# Designing a minibinder for ribosomal protein uS15

The target is bacterial small ribosomal subunit protein uS15.

Target sequence: MTKERKQEIIANFATHEGDTGSPEVQIALLTERINHLNDEHLNFHKKDNHSRRGLLMMVGKRRNLMNYLKEQDIERYRALVAKLGLRK

Starting binder: LEKLFTDLLILTDRFDNDEFNEFMKILERIMKGDYKGLQKDIDKFAKKLDPEDREMAKDVFKRFSKLFKAAHAADKDKDKDKDKDKDKKKKHHD

Co-folded model of the target and the binder:
Amino acid sequence: MTKERKQEIIANFATHEGDTGSPEVQIALLTERINHLNDEHLNFHKKDNHSRRGLLMMVGKRRNLMNYLKEQDIERYRALVAKLGLRK
Amino acid sequence: LEKLFTDLLILTDRFDNDEFNEFMKILERIMKGDYKGLQKDIDKFAKKLDPEDREMAKDVFKRFSKLFKAAHAADKDKDKDKDKDKDKKKKHHD
């Protein structure tokens, strides 16, 4: 993921000015990294063991953050899920 | 494929903790190449899901199985015999 893409995601999901670490931003960055695996890791089969552990870790971390946000503020959680656009 | 990891996230976002944990364990078995009894466990897991999620889960497991079977067949055991047959094939030399 390029610096420019990362900054774009941070700007799109920031909950306030200067936000680089809120649950929304972290979840959005993890979502992009996981979806990007379709393009990168499928092209490098020899690194699948390393990518396998990375995939499982990213999915788990993302889920923990989503559960945290859901417990703290269900309306922020619902807004984030809608903004991610993964499910219609 | 371009949709596989997106489908993974769609499914796991809908799962409760028990469903998520069981799903991730099956996925890890696929990634390790442990297919013994796997389809039976997939079928058992899928029965717990809503019908729509059931189909999507089975598809995701099938597509991950295809992906990692190819990767494991190519993993470090025999690739070196094909390309480095001329001389220096030092497995554990230093």
């Amino acid at each position: 993921m390029t610096k420019e893409r990362k900054q774009e995601i941070i700007a799109n999901f920031a909950t306030h000015e200067g936000d680089t670490g809120s649950p929304e931003v972290q979840i959005a960055l993890l979502t992009e990294r996981i979806n990007h695996l379709n393009d990168e890791h499928l092209n490098f089969h020899k690194k699948d063991n390393h990518s396998r552990r990375g995939l499982l870790m990213m999915v788990g971390k993302r889920r923990n953050l989503m559960n945290y946000l859901k417990e703290q503020d269900i309306e922020r959680y619902r807004a984030l899920v809608a903004k991610l656009g993964l499910r219609k | 494929l371009e949709k596989l990891f997106t489908d993974l996230l769609i499914l796991t976002d809908r799962f409760d903790n028990d469903e998520f944990n069981e799903f991730m364990k099956i996925l890890e078995r696929i990634m390790k190449g442990d297919y013994k009894g796997l389809q039976k466990d997939i079928d058992k897991f899928a029965k717990k899901l809503d019908p729509e999620d059931r189909e999507m889960a089975k598809d995701v497991f099938k597509r991950f199985s295809k992906l990692f079977k190819a990767a494991h067949a190519a993993d470090k055991d025999k690739d070196k015999d094909k390309d480095k047959d001329k001389d220096k094939k030092k497995k554990h030399h230093d």

All structures and effects on binding here are computed predictions, not measurements.

## The binder's hydrophobic face

Q: The binder's Phe5, in helix 1, lies against target Ile34, Leu37, Asn38 and Leu55. In helix 2, Phe20 covers target Val59 and Arg63, and Glu28 meets target Leu56. Do isoleucine in place of Leu1 and Glu28, glutamate in place of Phe5 and histidine in place of Phe20 undermine the starting design?

A: Yes, they undermine predicted binding. The pose shifts, Glu5 loses target Leu37 and Asn38, and His20 loses target Val59. Polar side chains probably cover these greasy patches poorly. The start remains the working design, which only a better variant replaces.

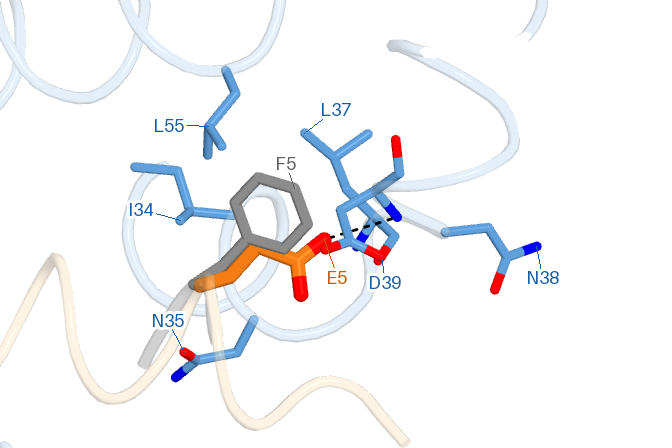
Glutamate in place of Phe5 near target Ile34 and Leu55, with the old side chain gray, the new one orange and target residues blue. The close-ups each come from a single predicted structure, whose polar contacts are dashed; the text counts only contacts that most of the models share.

Q: Helix 4's Phe68 rests on target Arg52, while Arg14, Leu67 and Asp75 only graze the target. Are histidine in place of Phe68, threonine in place of Leu67 and asparagine in place of Arg14 and Asp75 bad news?

A: No, the prediction is neutral news, and nothing is kept. His68 leaves target Arg52, but Thr67 reaches target Phe44 and Leu8 meets target Val59, perhaps compensating.

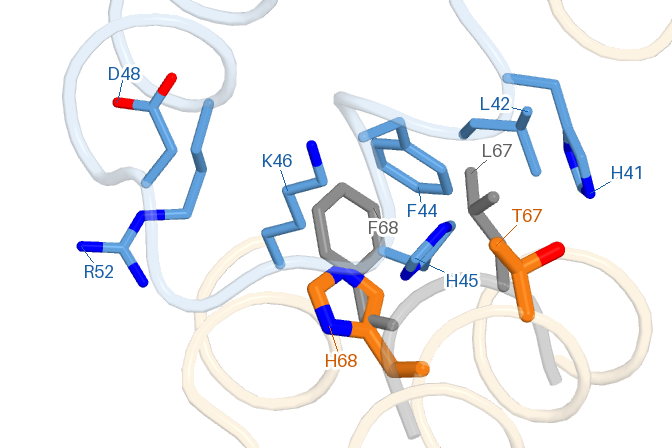
Threonine in place of Leu67 and histidine in place of Phe68, near target Phe44 and Arg52.

Q: Helix 1's Ile10 touches target Leu86, while Asn17 and the backbone of Phe15 hydrogen-bond to target Arg63. Are leucine in place of Phe5, tyrosine in place of Ile10, glutamate in place of Phe15 and tryptophan in place of Asn17 an upgrade?

A: No, a large predicted downgrade. No reliable pose emerges, so contacts cannot show which change is responsible.

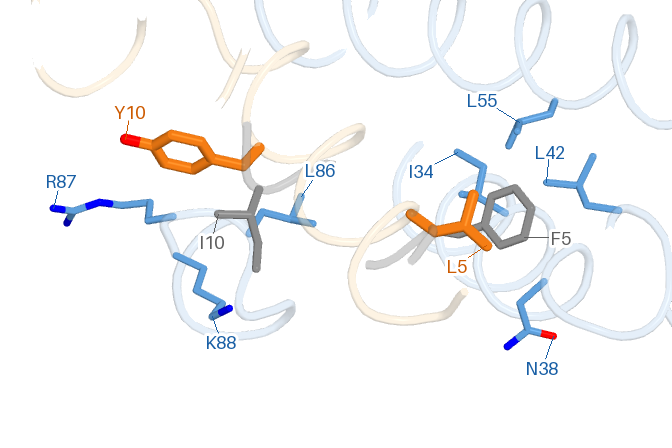
Leucine in place of Phe5 and tyrosine in place of Ile10, near target Ile34 and Leu86.

Q: Near Phe5 and Ile10, the binder's Lys3 brushes target Asn38 and Leu8 skims target Leu55 and Val59. How is binding affected by alanine in place of Lys3, threonine in place of Phe5, valine in place of Leu8 and leucine in place of Ile10?

A: In the prediction it isn't, really, so the working design stands. Thr5 touches target Ile34 and Asn38, and Leu10 still reaches target Leu86. A new hydrogen bond from Thr5 to the target's Ile34 backbone may offset the missing ring.

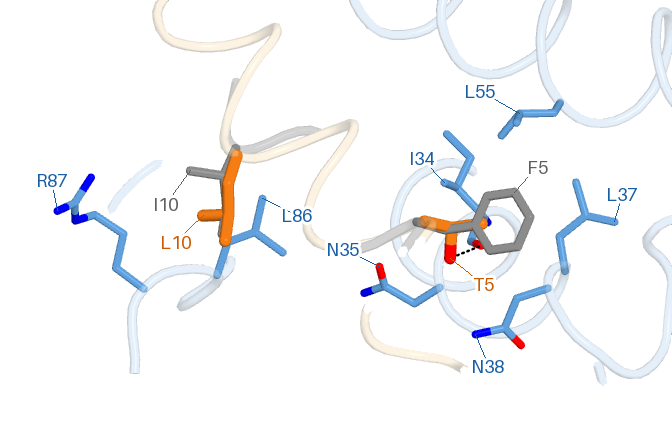
Threonine in place of Phe5 and leucine in place of Ile10, near target Ile34 and Leu86.

Q: The binder's Phe5 and Leu8 both face target Leu55. Does glutamate in place of each favor binding or disfavor it?

A: It strongly disfavors predicted binding, leaving no dependable pose. Two carboxylates would probably have to shed water against a largely nonpolar surface, which is costly.

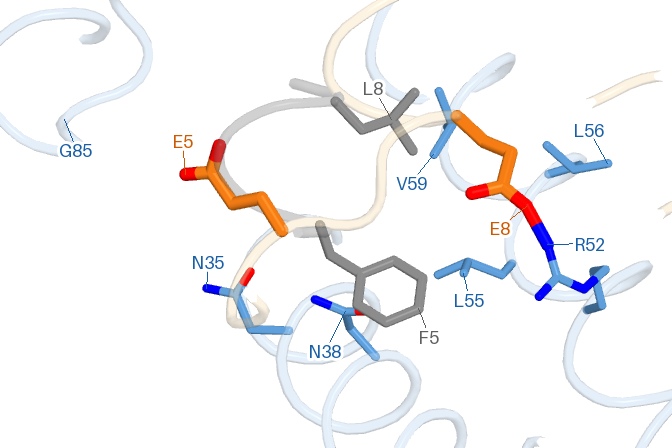
Glutamate in place of Phe5 and Leu8, near target Asn38, Leu55 and Val59.

Q: The binder's Phe5 spans target Ile34 and Leu55, and Phe20 spans target Val59 and Arg63. Isoleucine in place of Phe5 with leucine in place of Phe20: keep or toss?

A: Toss; predicted binding worsens sharply. Ile5 reaches only target Ile34 and Asn35, Leu20 loses target Val59, and Thr6 loses its hydrogen bond to target Asn35. Shape and reach seem to matter beyond hydrophobicity.

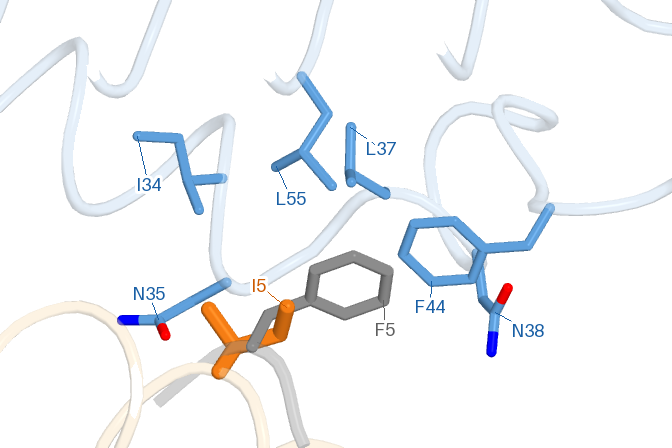
Isoleucine in place of Phe5, near target Ile34, Asn35 and Leu55.

## Helix 4 and the contacts around target Arg63

Q: The binder's Lys78 and Lys84, in helix 4, make no lasting target contact. Does glutamate in place of both undermine what the working design does well?

A: No, it builds on it: predicted binding improves, and both changes carry forward. Neither glutamate holds a contact, so contacts do not explain the gain. Less positive charge may suit this arginine- and lysine-rich target.

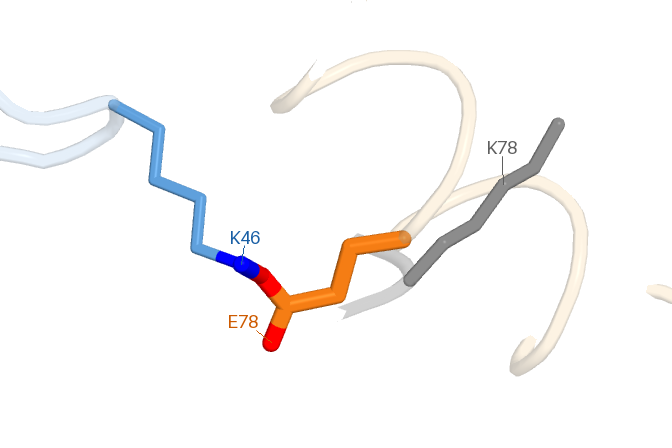
Glutamate in place of Lys78, near target Lys46.

Q: Now Leu4's backbone bonds to target Asn38, Arg14 sits near the like-charged target Arg87, Phe20 still covers target Val59, and Asp75 bonds to the backbone of target Lys46. Are lysine in place of Leu4, serine in place of Arg14, histidine in place of Phe20 and glutamine in place of Asp75 bad news?

A: Yes, predicted binding suffers. Lys4 and Gln75 disengage, His20 again misses target Val59, and Thr6 loses its bond to target Asn38. These losses apparently outweigh any relief from repulsion.

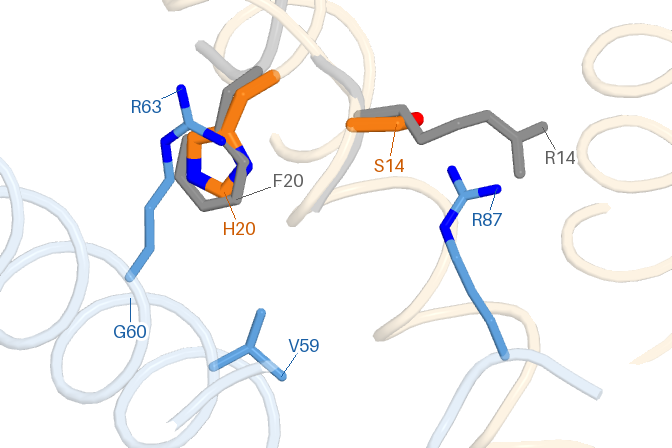
Histidine in place of Phe20 and serine in place of Arg14, near target Val59, Arg63 and Arg87.

Q: In helix 4, Phe68 lies against target Phe44 and Arg52, while Ala74 has no stable partner. Are aspartate in place of Phe68 and glutamine in place of Ala74 an upgrade?

A: No, a predicted downgrade. Asp68 forms a salt bridge with target Arg52 but leaves target Phe44, and Leu4 and Thr6 lose their bonds to target Asn38. The charge pair seemingly cannot repay those losses.

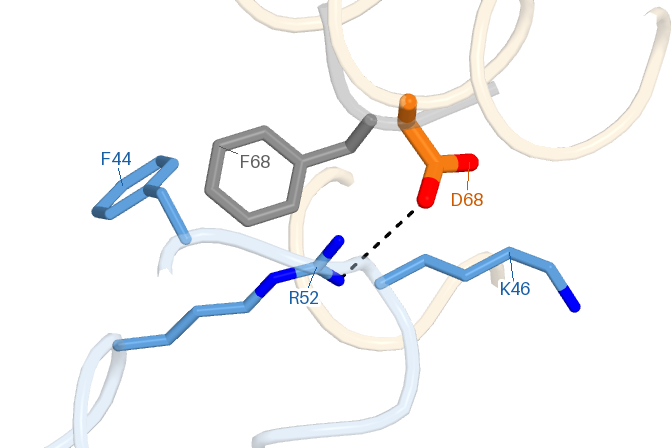
Aspartate in place of Phe68, near target Phe44 and Arg52.

Q: The binder's Ile10 and Arg14 face target Leu86 and Arg87, Asn17 bonds to target Arg63 and Asn67, and Ala71 touches target Phe44. How is binding affected by methionine in place of Ile10, leucine in place of Arg14, isoleucine in place of Asn17 and arginine in place of Ala71?

A: Very negatively, by prediction, with no trustworthy pose. Isoleucine cannot make asparagine's side-chain hydrogen bonds, and arginine may crowd target Phe44, but neither effect is isolated.

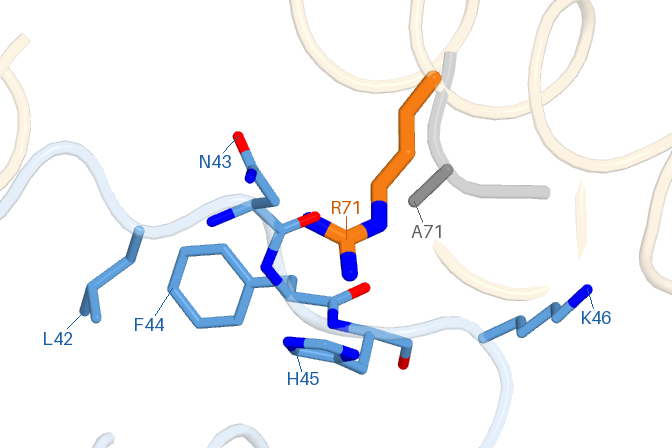
Arginine in place of Ala71, overlaid on the working design's pose near target Phe44 and Lys46.

Q: The binder's Glu2, in the opening loop, holds no contact, and Ala71 adjoins target Phe44. Do proline in place of Glu2 and isoleucine in place of Ala71 favor binding or disfavor it?

A: They disfavor predicted binding. Ile71 retains target Phe44 and Pro2 brushes target Asn35 and Asn38, but Leu4, Phe5 and Thr6 lose their hydrogen bonds to target Asn38. That loss may explain the drop, whichever change causes it.

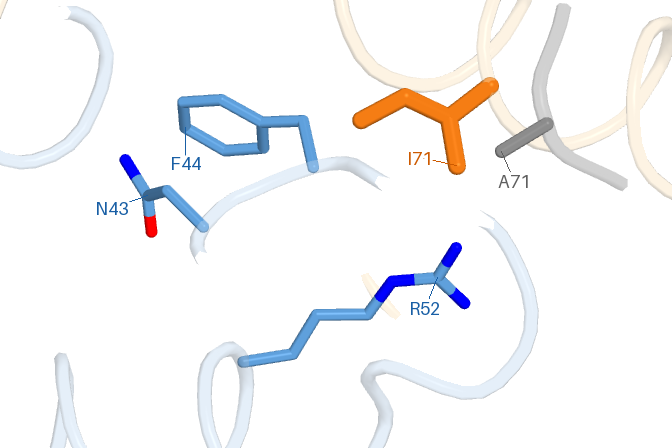
Isoleucine in place of Ala71, near target Phe44.

Q: Along helix 2, Phe20 covers target Val59 and Arg63, and Glu28 leans on target Leu56. Glutamine in place of Phe20 with leucine in place of Glu28: keep or toss?

A: Toss; predicted binding falls steeply, without a convincing pose. Every variant replacing Phe20 has lost ground, suggesting its nonpolar ring matters, though it never changes alone.

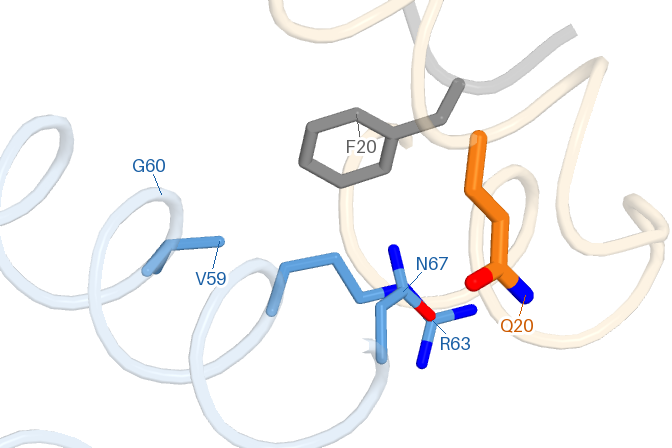
Glutamine in place of Phe20, near target Val59 and Arg63.

Q: The binder's Lys3 grazes target Asn38, Asn17 bonds to target Arg63 and Asn67, and Ala71 and Asp75 meet target Phe44 and Lys46, respectively. Do histidine in place of Lys3, aspartate in place of Asn17, isoleucine in place of Ala71 and arginine in place of Asp75 undermine the working design?

A: No, they build on its predicted binding, and all carry forward. Asp17, early in helix 2, forms a salt bridge with target Arg63. His3 and Ile71 keep the old contacts, and Arg75 bonds to target Asn49, despite sitting near target Arg52. The salt bridge plausibly helps, but no single change can be credited.

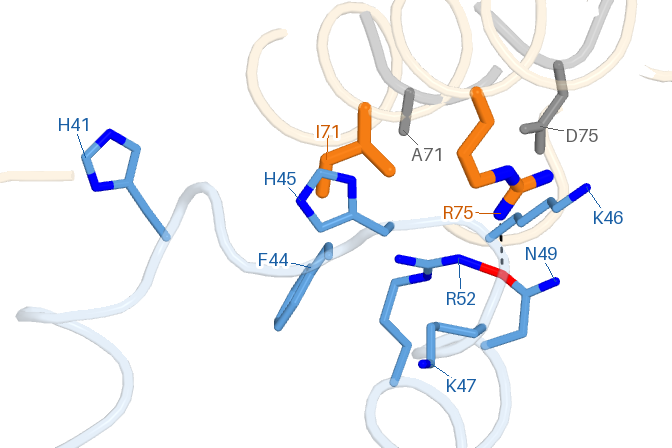
Arginine in place of Asp75 and isoleucine in place of Ala71, near target Phe44, Asn49 and Arg52.

Q: With Glu2 still unengaged and Arg75 bonded to target Asn49, are proline in place of Glu2 and asparagine in place of Arg75 bad news?

A: No, predicted binding holds level, and neither is adopted. Asn75 gives up that bond, while Leu9, Phe64 and Glu78 gain contacts with target Leu86, Leu55 and Lys46, respectively, perhaps balancing it. Pro2 now coexists with Ile71 without apparent cost, so their earlier setback may depend on context.

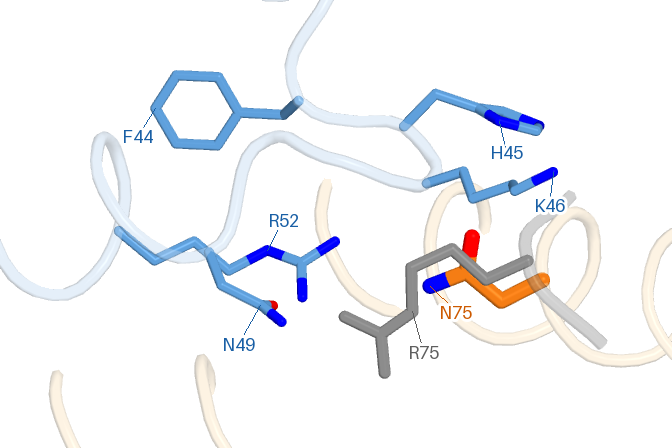
Asparagine in place of Arg75, near target Lys46, Asn49 and Arg52.

## Helix 1 and its neighbors

Q: Helix 1's Leu9 nestles among target Thr31, Ile34 and Arg62, and Ile10 meets target Leu86 and Arg87. Asp16's backbone bonds to target Arg63, and helix 4's Phe64 skims target Leu55. Are glutamate in place of Leu9, glutamine in place of Ile10 and Asp16, and valine in place of Phe64 an upgrade?

A: No, a severe predicted downgrade, with the binder's placement unresolved. Making helix 1's hydrophobic face polar is a plausible but unproven cause.

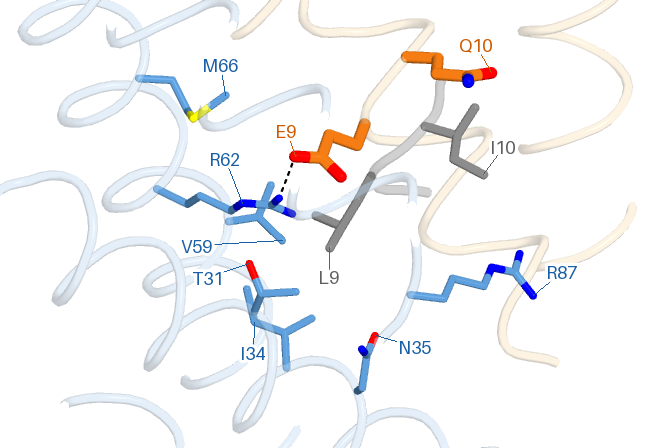
Glutamate in place of Leu9 and glutamine in place of Ile10, near target Ile34, Arg62 and Arg87.

Q: Leu4's backbone bonds to target Asn38, and Asp17 pairs with target Arg63. How is binding affected by glutamate in place of Leu4 and Asp17?

A: Negatively, by a wide predicted margin. Glu17 keeps the salt bridge and Glu4 bonds to target Asn38, but the pose moves. Phe5 loses its bond to target Asn38, and Thr6 its bonds to target Asn35 and Asn38. Either glutamate may draw helix 1 out of position.

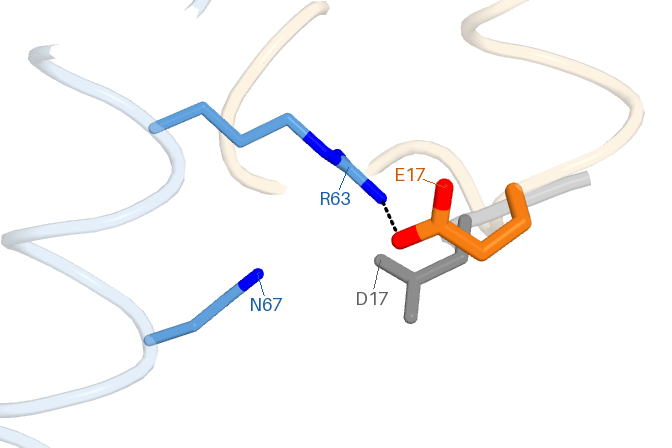
Glutamate in place of Asp17, near target Arg63 and Asn67.

Q: Helix 1's Thr12 bonds through its backbone to target Arg63, and Arg75 bonds to target Asn49. Do serine in place of Thr12 and asparagine in place of Arg75 favor binding or disfavor it?

A: They heavily disfavor predicted binding. Ser12 keeps the backbone bond and Asn75 touches target His45, but Asp13 loses target Met66 and Thr6 loses its bond to target Asn38. Since Asn75 appeared in a neutral variant, suspicion falls on serine.

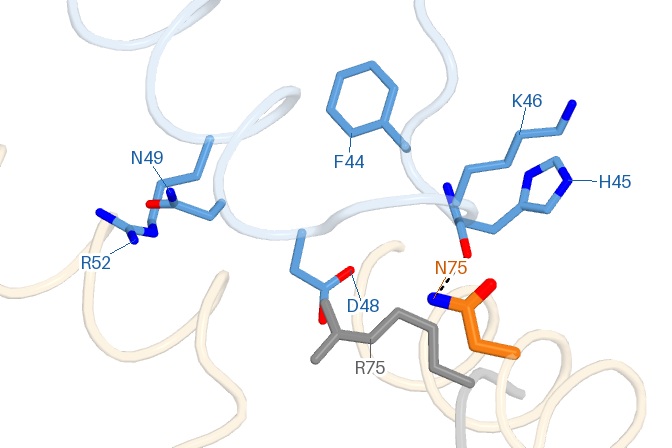
Asparagine in place of Arg75, near target His45 and Asn49.

Q: The binder's Thr12 engages target Arg63, while Phe64 only brushes target Leu55. Serine in place of Thr12 with methionine in place of Phe64: keep or toss?

A: Toss; predicted binding worsens. Both positions keep their contacts, yet Asp13 again loses target Met66. Threonine's methyl group may help seat helix 1, although that change is never tested alone.

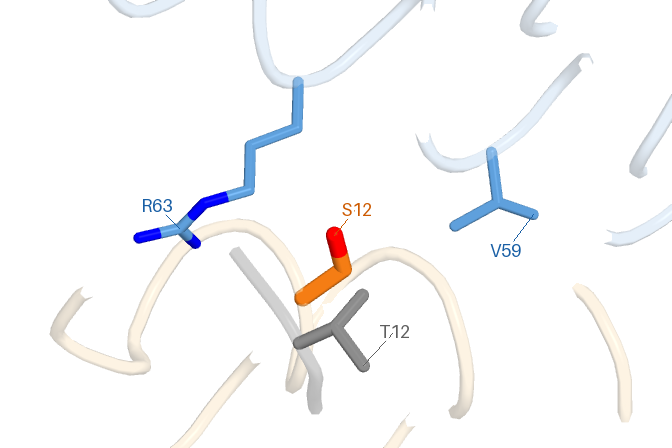
Serine in place of Thr12, near target Val59 and Arg63.

Q: Helix 2's Leu27 presses on target Leu56, Ile10 meets target Leu86 and Arg87, and His3 and Phe64 touch the target lightly. Do isoleucine in place of His3, tyrosine in place of Ile10 and Phe64, and tryptophan in place of Leu27 undermine the working design?

A: Yes, they greatly undermine predicted binding, and no credible pose remains. The larger aromatic groups may overfill the interface or disturb the binder's fold.

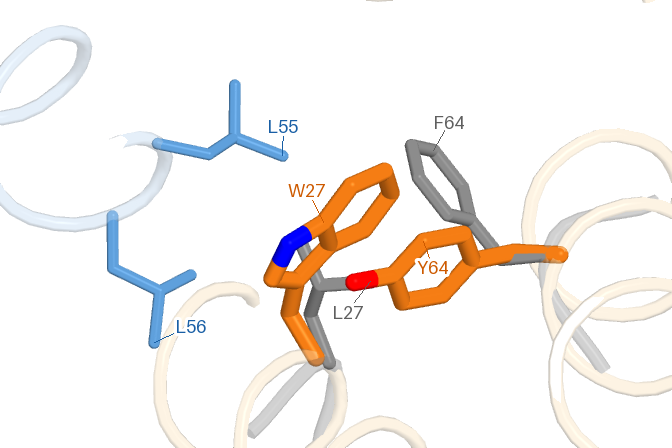
Tryptophan in place of Leu27 and tyrosine in place of Phe64, overlaid on the working design's pose near target Leu55 and Leu56.

## The whole interface

The best design by prediction carries His3, Asp17, Ile71, Arg75, Glu78 and Glu84.

Its sequence: LEHLFTDLLILTDRFDDDEFNEFMKILERIMKGDYKGLQKDIDKFAKKLDPEDREMAKDVFKRFSKLFKAIHAARKDEDKDKDEDKDKKKKHHD

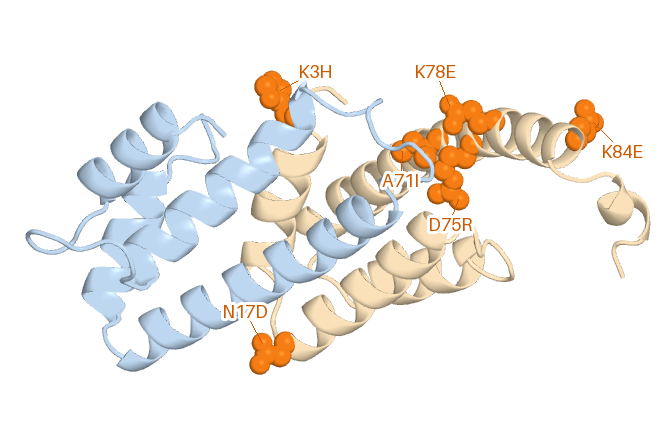
The final complex, with the target pale blue, the binder pale orange and side chains that differ from the start as orange spheres.

The predictions favor a broad hydrophobic face on the binder: Phe5 and Leu9 around target Ile34, Ile10 on target Leu86, Phe20 on target Val59, Met24, Leu27 and Met31 around target Leu56, and Phe68 and Ile71 on target Phe44. Threonine at position 5 and histidine at 68 are tolerated in the combinations tried.

They also favor precise polar contacts. The binder's Thr6 and the backbones of Leu4 and Phe5 bond to target Asn38. The backbones of Thr12, Phe15 and Asp16 hold target Arg63, while Asp13 and Asp17 pair their short acidic side chains with target Arg62 and Arg63. Glutamates at binder positions 78 and 84 together fare better than lysines.

Judging from combined changes, the predictions argue against replacing the binder's Phe20, trimming Thr12 to serine, putting glutamate on helix 1's hydrophobic face, adding bulky aromatics at positions 10 and 27, or sacrificing the hydrogen bonds to target Asn38.